# A helical minibinder for a zinc transporter ATP-binding protein

The starting design was a 64-residue minibinder that laid two helices and their connecting loop against the ATP-binding protein of a Corynebacterium zinc ABC transport system. All structures described here were modelled, and every effect on binding was calculated rather than measured.

Target sequence: MLAARDVHVAFGDRAILKGIDLDVPRHELTGIVGPNGCGKTTLLRTFYGSQTPDSGTVKVDGKDISQWTRKELAQKLAVVVQETVSEIPVTVAELVLLGRLPHQRFSSTPSEEDQEIVEGVLRHVGLVEKASHNFAQLSGGERQRTLIARAMAQDAEFMVLDEPTNHLDIRFQHEVLALVAHNDTGGLVVLHDLNLAARYCDRIVVMNAGKVVADGTPHEVLIPEIIEPVYDISMGRFEDDEGVHLTFKLPE

Starting binder: LSEEELAQQEYAEMVVHYLAKILKRKGYTDQQIVDKFTPFIEQDKEVYDPLDYEAIREVVEAAQ

The predicted pose of the binder on its target:
């Protein structure tokens, strides 16, 4: 389980997280939503060690995140964020194989098992035919699927994703989230689109002004009483056999 | 360095070593490879935080 307890983060005089409690269980996709500046990305960064809390605790399987080495943490938690390695001229296969490093000793040659894992993951994300292609020359959707494949190759217990649908067209947004939602691990994802969160997340955490204001299923949380005051928006809602669907307009 | 700090440095070195080997096979010089990692020091401390410029250079030069 990933767990945050009474987590506070401030930058100078500006408090960003103001006592966050959150549980991320295995085998579920938890979505974090909220207005820009509410602390979503800052909270996500506390879960993978990029941001140290000023107070409170973040734990992976009962151990404070600061007590894991990077290699140990990479065996427990795979991270999908905007990747700077996209400037390095590596192939798709070479980048996905990087996900196996947490399981290797220094300077070892990739094993046959590692290569089989990479091939299987590339097949799962639909990129086998692109394996030898330069990563930087892929479409945005293909690059995002490559980064998800690298995270899957880690064979970690949790996957943490920061806005993985950003800058993708609508088809690729759905493909990316379907891959993540059907992955048999615990997931924590920051999303802007409430309808994508409704479709793909098992639970939704609504943040506002550095606090958790709701935590529940899409059905329980995506209601006007919660969403309208958080976003300062007028919200319509209907449900069908496929779930909750939302519309938005400026309030009168 | 504490045992924890050495383990964190080792992982960052594994990443740099892996990528440096790939780039050397593609014909990049040691300096060209080091230059590609310099923005990572400044921008992405999650992987390269325990490594300064000289540590990266040493790993790149040793990569085969």
């Amino acid at each position: 389980m990933l767990a945050a307890r009474d987590v506070h983060v401030a930058f100078g005089d500006r408090a960003i997280l103001k006592g966050i409690d959150l549980d991320v269980p295995r085998h579920e996709l938890t979505g974090i939503v909220g207005p820009n500046g509410c602390g979503k990305t800052t909270l996500l960064r506390t879960f993978y060690g990029s941001q140290t809390p000023d107070s409170g605790t973040v734990k992976v399987d009962g151990k404070d995140i600061s007590q894991w080495t990077r290699k140990e943490l990479a065996q427990k938690l795979a991270v999908v964020v905007q990747e700077t390695v996209s400037e390095i001229p590596v192939t798709v296969a070479e980048l996905v194989l990087l996900g196996r490093l947490p399981h290797q000793r220094f300077s070892s040659t990739p094993s046959e098992e590692d290569q089989e894992i990479v091939e299987g993951v590339l097949r799962h994300v639909g990129l086998v035919e692109k394996a030898s292609h330069n990563f930087a020359q892929l479409s945005g959707g293909e690059r995002q699927r490559t980064l998800i494949a690298r995270a899957m190759a880690q064979d970690a217990e949790f996957m943490v994703l920061d806005e993985p649908t950003n800058h993708l067209d609508i088809r690729f947004q759905h493909e990316v989230l379907a891959l993540v939602a059907h992955n048999d691990t615990g997931g924590l994802v920051v999303l802007h689109d409430l309808n994508l969160a409704a479709r793909y997340c098992d639970r939704i955490v609504v943040m506002n002004a550095g606090k958790v204001v709701a935590d529940g299923t899409p059905h329980e949380v995506l209601i006007p009483e919660i969403i309208e005051p958080v976003y300062d928006i007028s919200m319509g809602r209907f449900e069908d056999d496929e779930g909750v669907h939302l519309t938005f307009k400026l309030p009168e | 360095l504490s045992e924890e700090e050495l383990a964190q440095q080792e992982y960052a070195e594994m990443v740099v070593h892996y990528l440096a080997k790939i780039l050397k096979r593609k014909g990049y010089t040691d300096q060209q490879i080091v230059d590609k990692f310099t923005p990572f020091i400044e921008q992405d401390k999650e992987v390269y935080d325990p490594l300064d410029y000289e540590a990266i250079r040493e790993v790149v030069e040793a990569a085969q």

On binder helix 1, Q8 and Y11 lay against the target's T69–K71 stretch, while M14, V15 and Y18 covered a largely nonpolar surface that included target L97, L98, L101 and F106. Binder K26 formed a salt bridge with target E94, and Y28 in the loop rested on target P89. Helix 2 set F40 against target V85 and I88, and the backbone of binder E46 hydrogen-bonded to target R70.

Each mutant was compared with the baseline, the best design up to that point.

## The contact faces of the two helices

E10Y/V15S gave a predicted loss. Binder V15 had rested on target L101, and E10 had grazed target F106. The mutant could not be placed reliably, so its contacts were unknown. Serine is a poor partner for leucine, which may have mattered, but its effect could not be separated from that of the tyrosine.

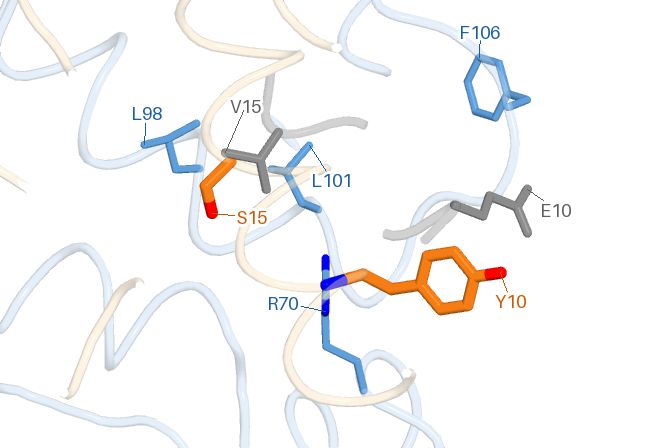
V15S and E10Y near target R70, L98, L101 and F106, with old side chains in gray, new ones in orange and target residues in blue. In every panel, a dashed line is a polar contact in that particular model; a bond that most other predictions lack is treated as absent in the text.

K36Q/F40N ranked level with the baseline and was not kept. Glutamine preserved the lysine's contact with target P89, whereas asparagine gave up the phenylalanine's contacts with target V85 and I88. The contacts did not explain why losing this nonpolar packing carried no net cost.

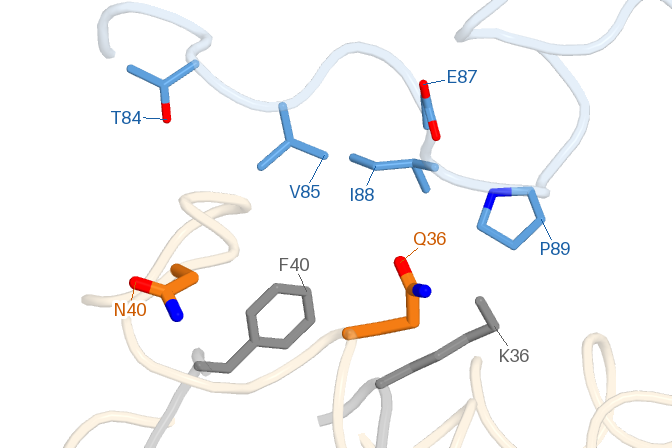
K36Q and F40N beside target T84, V85, E87, I88 and P89.

E13D/Q43I was computed to be neutral, leaving the baseline in place. The shorter aspartate drew back from target F106, while isoleucine settled against target T84, which the glutamine had only brushed. These small changes may have cancelled, or neither may have mattered much.

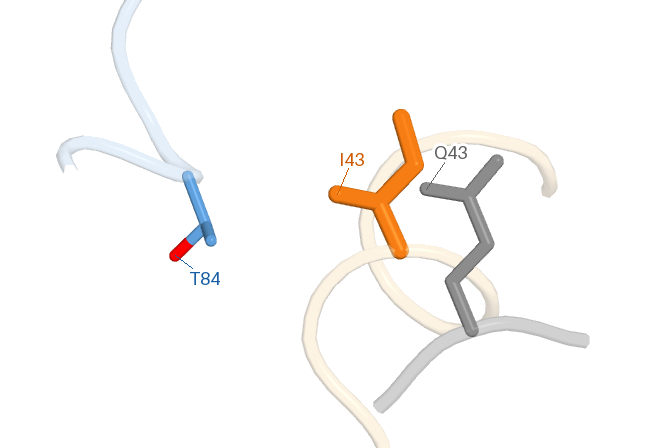
Q43I beside target T84.

E10F/E46Q ranked worse. The phenylalanine found no lasting partner. Glutamine kept the glutamate's contacts with target Y48 and S50, but the backbone hydrogen bond to target R70 disappeared. Binder Q8, E13 and M14 also lost contact with target R70, F106 and Q104, respectively, suggesting a poorer seating that could not be assigned to either edit.

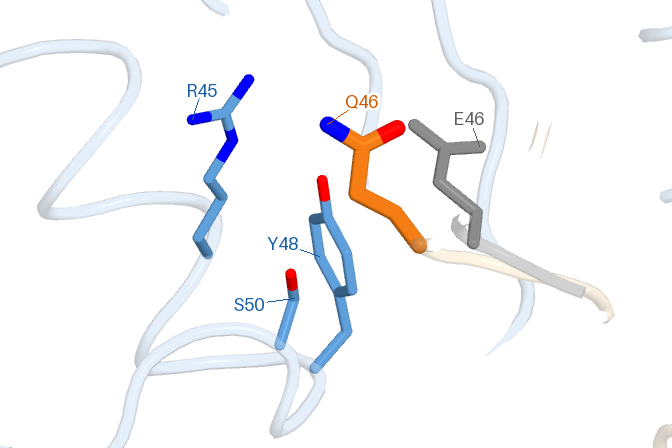
E46Q near target R45, Y48 and S50, with the old binder laid onto the new pose.

## Helix 1, from the F106 loop to E94

M14V/L23F brought a large predicted loss. Binder M14 had reached along target Q104, R105 and F106, and L23 had met target P89. No dependable model of the mutant complex emerged. Valine lacks methionine's reach and is less suited to a helix, while phenylalanine needs more room than leucine, so either edit could have spoiled the fit.

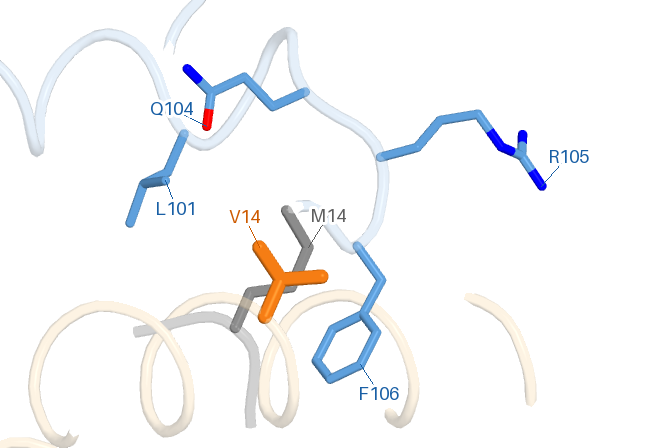
M14V among target L101, Q104, R105 and F106.

K26A/K45E was computed to be unfavorable. Alanine could not preserve the salt bridge from binder K26 to target E94, and the helix 2 edit reversed a charge that had lain at the edge of target R70. Poorer charge complementarity was a plausible cause, although the mutant's position on the target was uncertain.

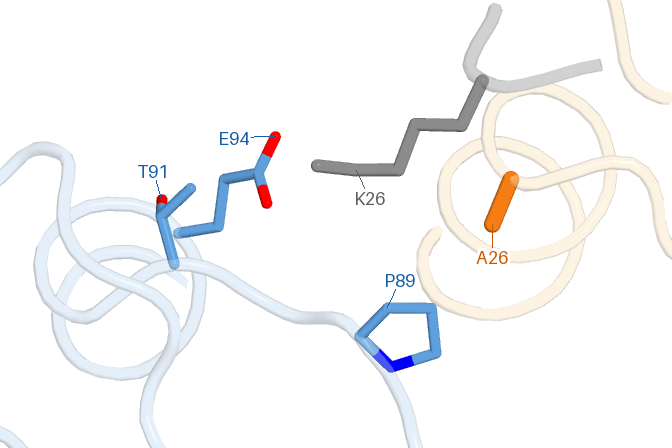
K26A near target P89, T91 and E94.

I22N/Y28L ranked far worse. Binder I22 had lain against target E94, and the ring of Y28 against target P89. With no trustworthy arrangement for the mutant, the cause remained open: polar asparagine may have been a poor substitute for isoleucine's hydrocarbon surface, or leucine may have fitted the loop badly.

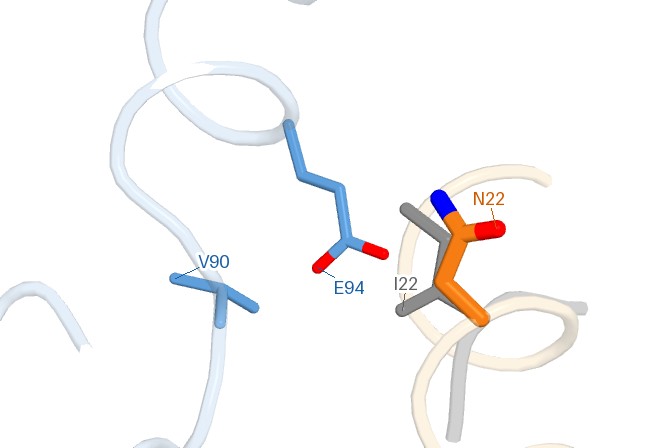
I22N beside target V90 and E94.

## Helix 1 against R70 and the leucine patch

For Y11W/Y18H, the result was a predicted loss. Binder Y11 had nestled among target R70, K71, L101 and P102. Binder Y18 had covered target E94, L97, L98 and L101 and hydrogen-bonded to the E94 backbone. One edit enlarged a closely surrounded ring and the other shrank one, but the mutant had no reliable placement to show which mattered.

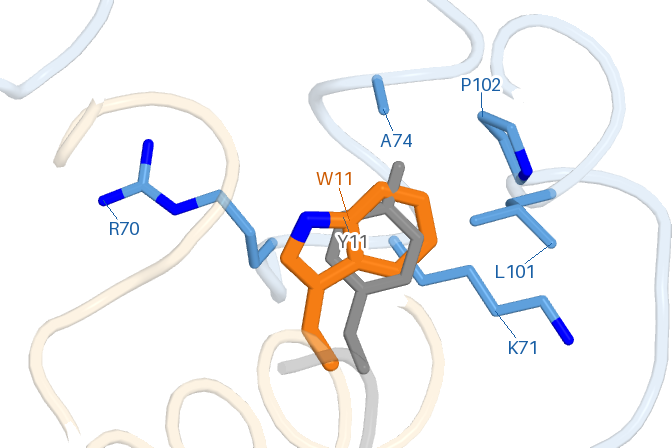
Y11W among target R70, K71, A74, L101 and P102.

Q8W/L19H also ranked worse, so the starting design remained the baseline. Binder Q8 had contacted target T69 and R70, and L19 had just reached target V90. The new contacts could not be established. A bulky indole at a polar site, or a polar ring in place of leucine, might have disturbed the seating of helix 1.

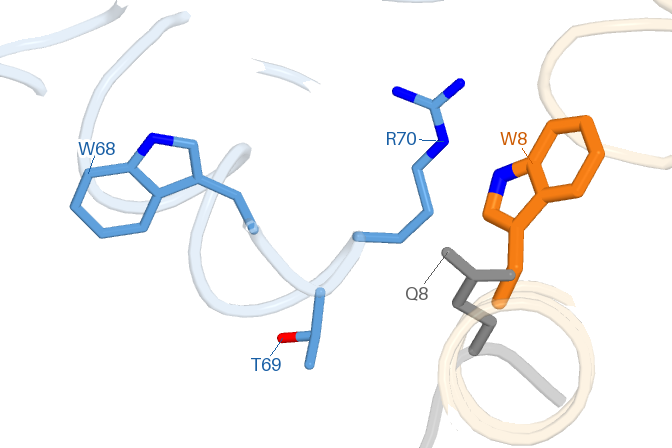
Q8W beside target W68, T69 and R70.

## The binder loops and the middle of helix 1

Y28I/D49G produced a large predicted gain and became the baseline. Isoleucine touched target P89 more lightly than tyrosine had. Glycine came just within reach of target R70, whereas the aspartate had held no steady contact. On helix 1, Y11 traded target L101 for A74, M14 traded target R105 for L101, and Q8 stopped packing against target R70.

These shifts did not account for the size of the gain. Glycine may have allowed a more comfortable backbone turn after helix 2, but neither edit was tested alone.

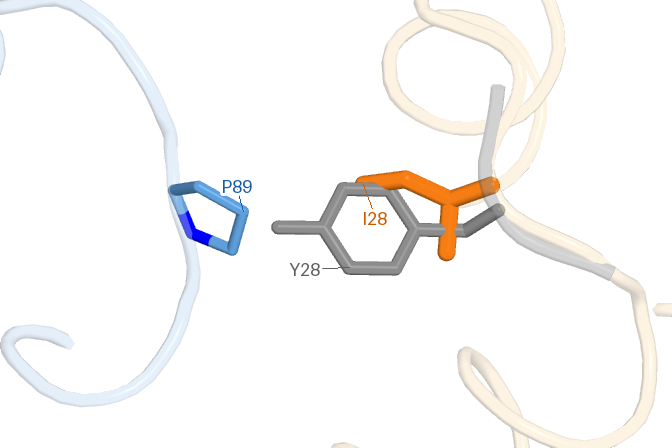
Y28I beside target P89.

Y18H/E46G ranked better still, and both edits were carried forward. Of the tyrosine's partners, histidine kept only target L101. Glycine shed the salt bridge to target R45 and the contact with target S50 that E46 had made in this baseline, yet retained the backbone hydrogen bond to target R70. Elsewhere, binder L19 gained contact with target I88, and binder I28 and F37 closed on target P89, while binder V15, K26 and F40 each lost an interaction.

The binder may have benefited from this resettling. Because Y18H had also appeared in a mutant that ranked worse, suspicion for that earlier loss shifted toward Y11W, though the backgrounds differed.

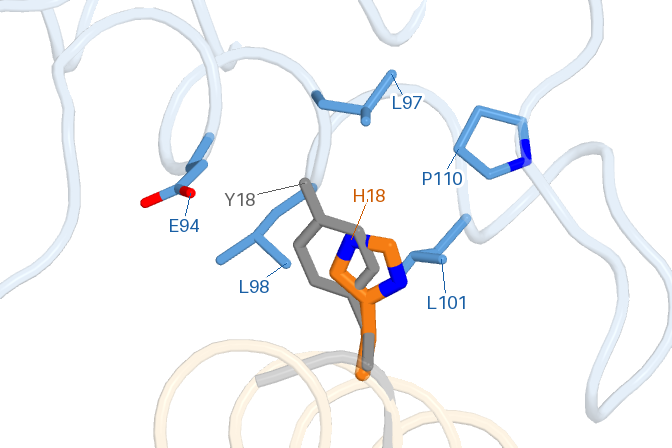
Y18H near target E94, L97, L98, L101 and P110.

H18Y/F40Y left the ranking essentially unchanged and was set aside. The restored Y18 recovered its broad contact with the target leucines and its hydrogen bond to the target E94 backbone. Binder Y40 reached target I88 as well as V85, but L19 and F37 lost their contacts with target I88 and P89. The extra contacts thus brought no net advantage, hinting that E46G had mattered more than Y18H in the preceding predicted gain.

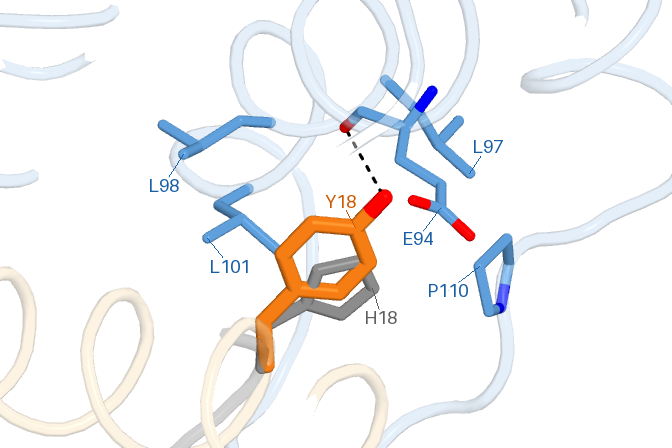
H18Y facing target E94, L97, L98, L101 and P110.

## Helix 2 along the V79–T84 stretch, with helix 1 partners

E13R/D44M was computed to be favorable and became the new baseline. Arginine lay against target F106, as glutamate had. Methionine made contact with target V81 and E83, where aspartate had only skirted V81 and T84. Binder K26 and K36 gained hydrogen bonds to the target backbone at P89 and E87, while Q8 lost those to target W68 and R70.

A flexible, uncharged side chain plausibly suited this site, since D44 had sat close to the like charge of target E83 in the starting design. The arginine could also have contributed.

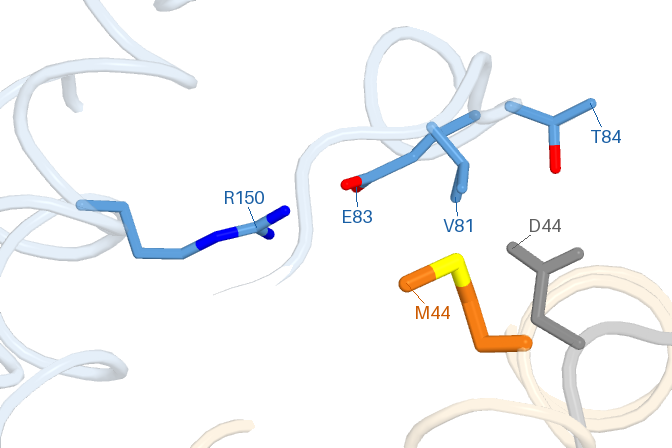
D44M among target V81, E83, T84 and R150.

A predicted loss followed from I28L/V47N. Leucine failed to hold isoleucine's contact with target P89. Asparagine made a backbone hydrogen bond to target R70 but gave up valine's packing against target Y48 and V79, and binder K36 let go of target E87 and P89. Lost nonpolar contact at either edited site was a reasonable explanation. Both mutants carrying L28 had ranked worse, though each contained another edit.

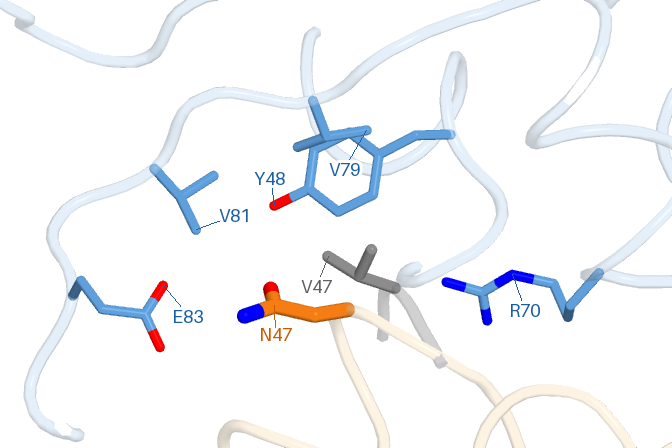
V47N near target Y48, R70, V79, V81 and E83.

H18Y/P39S made no appreciable difference to the ranking and was not adopted. In this baseline, binder H18 already touched target L97, L98 and L101, and tyrosine added packing and a backbone hydrogen bond at target E94. Serine lost proline's glancing contact with target T84. Once again, the two rings appeared about equally acceptable at binder position 18.

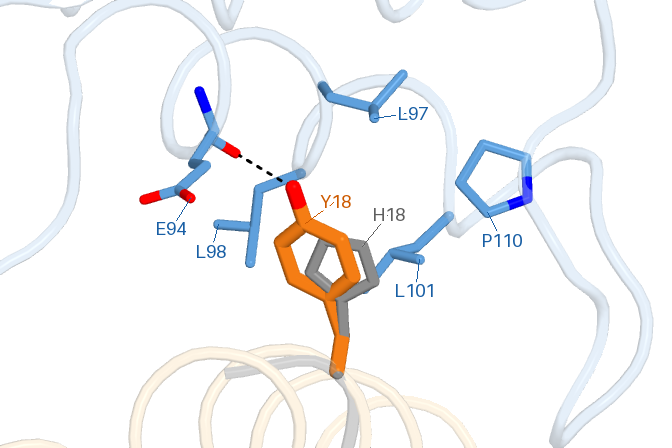
H18Y alongside target E94, L97, L98, L101 and P110.

## The interface as a whole

The best design combined E13R/Y18H/Y28I/D44M/E46G/D49G. It ranked far better than the start, and its interface was predicted with confidence.

Final binder: LSEEELAQQEYARMVVHHLAKILKRKGITDQQIVDKFTPFIEQMKGVYGPLDYEAIREVVEAAQ

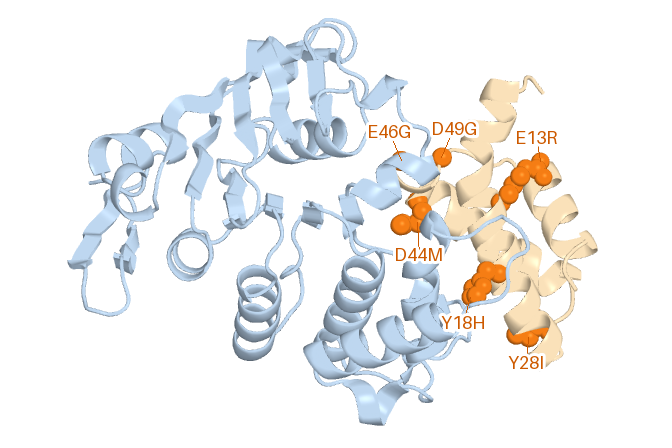
The whole final complex, with the target in pale blue, the binder in pale orange and side chains that differ from the start as orange spheres.

The predictions favored a binder that covered the target's nonpolar patches and added a few polar anchors. On helix 1, this meant tyrosine at 11 against target R70, K71 and P102, a long, flexible methionine at 14 between target L101 and F106, and aliphatic residues at 15, 19, 22 and 23. Histidine or tyrosine served at 18, and lysine at 26 paired with target E94. Beyond that helix, the preferred set was isoleucine at 28 on target P89, methionine at 44 by target V81 and E83, valine at 47 against target Y48 and V79, and glycines at 46 and 49, with the backbone at 46 bonding to target R70. Binder positions 13, 36, 39, 40 and 43 appeared more tolerant.

The predictions disfavored mutants with polar replacements at binder positions 15, 19, 22 or 47, added aromatic bulk at 8, 10, 11 or 23, a shortened side chain at 14, leucine at 28, or loss of the lysines at 26 and 45. Because the edits came in pairs, these preferences were better supported for the combinations than for any single residue.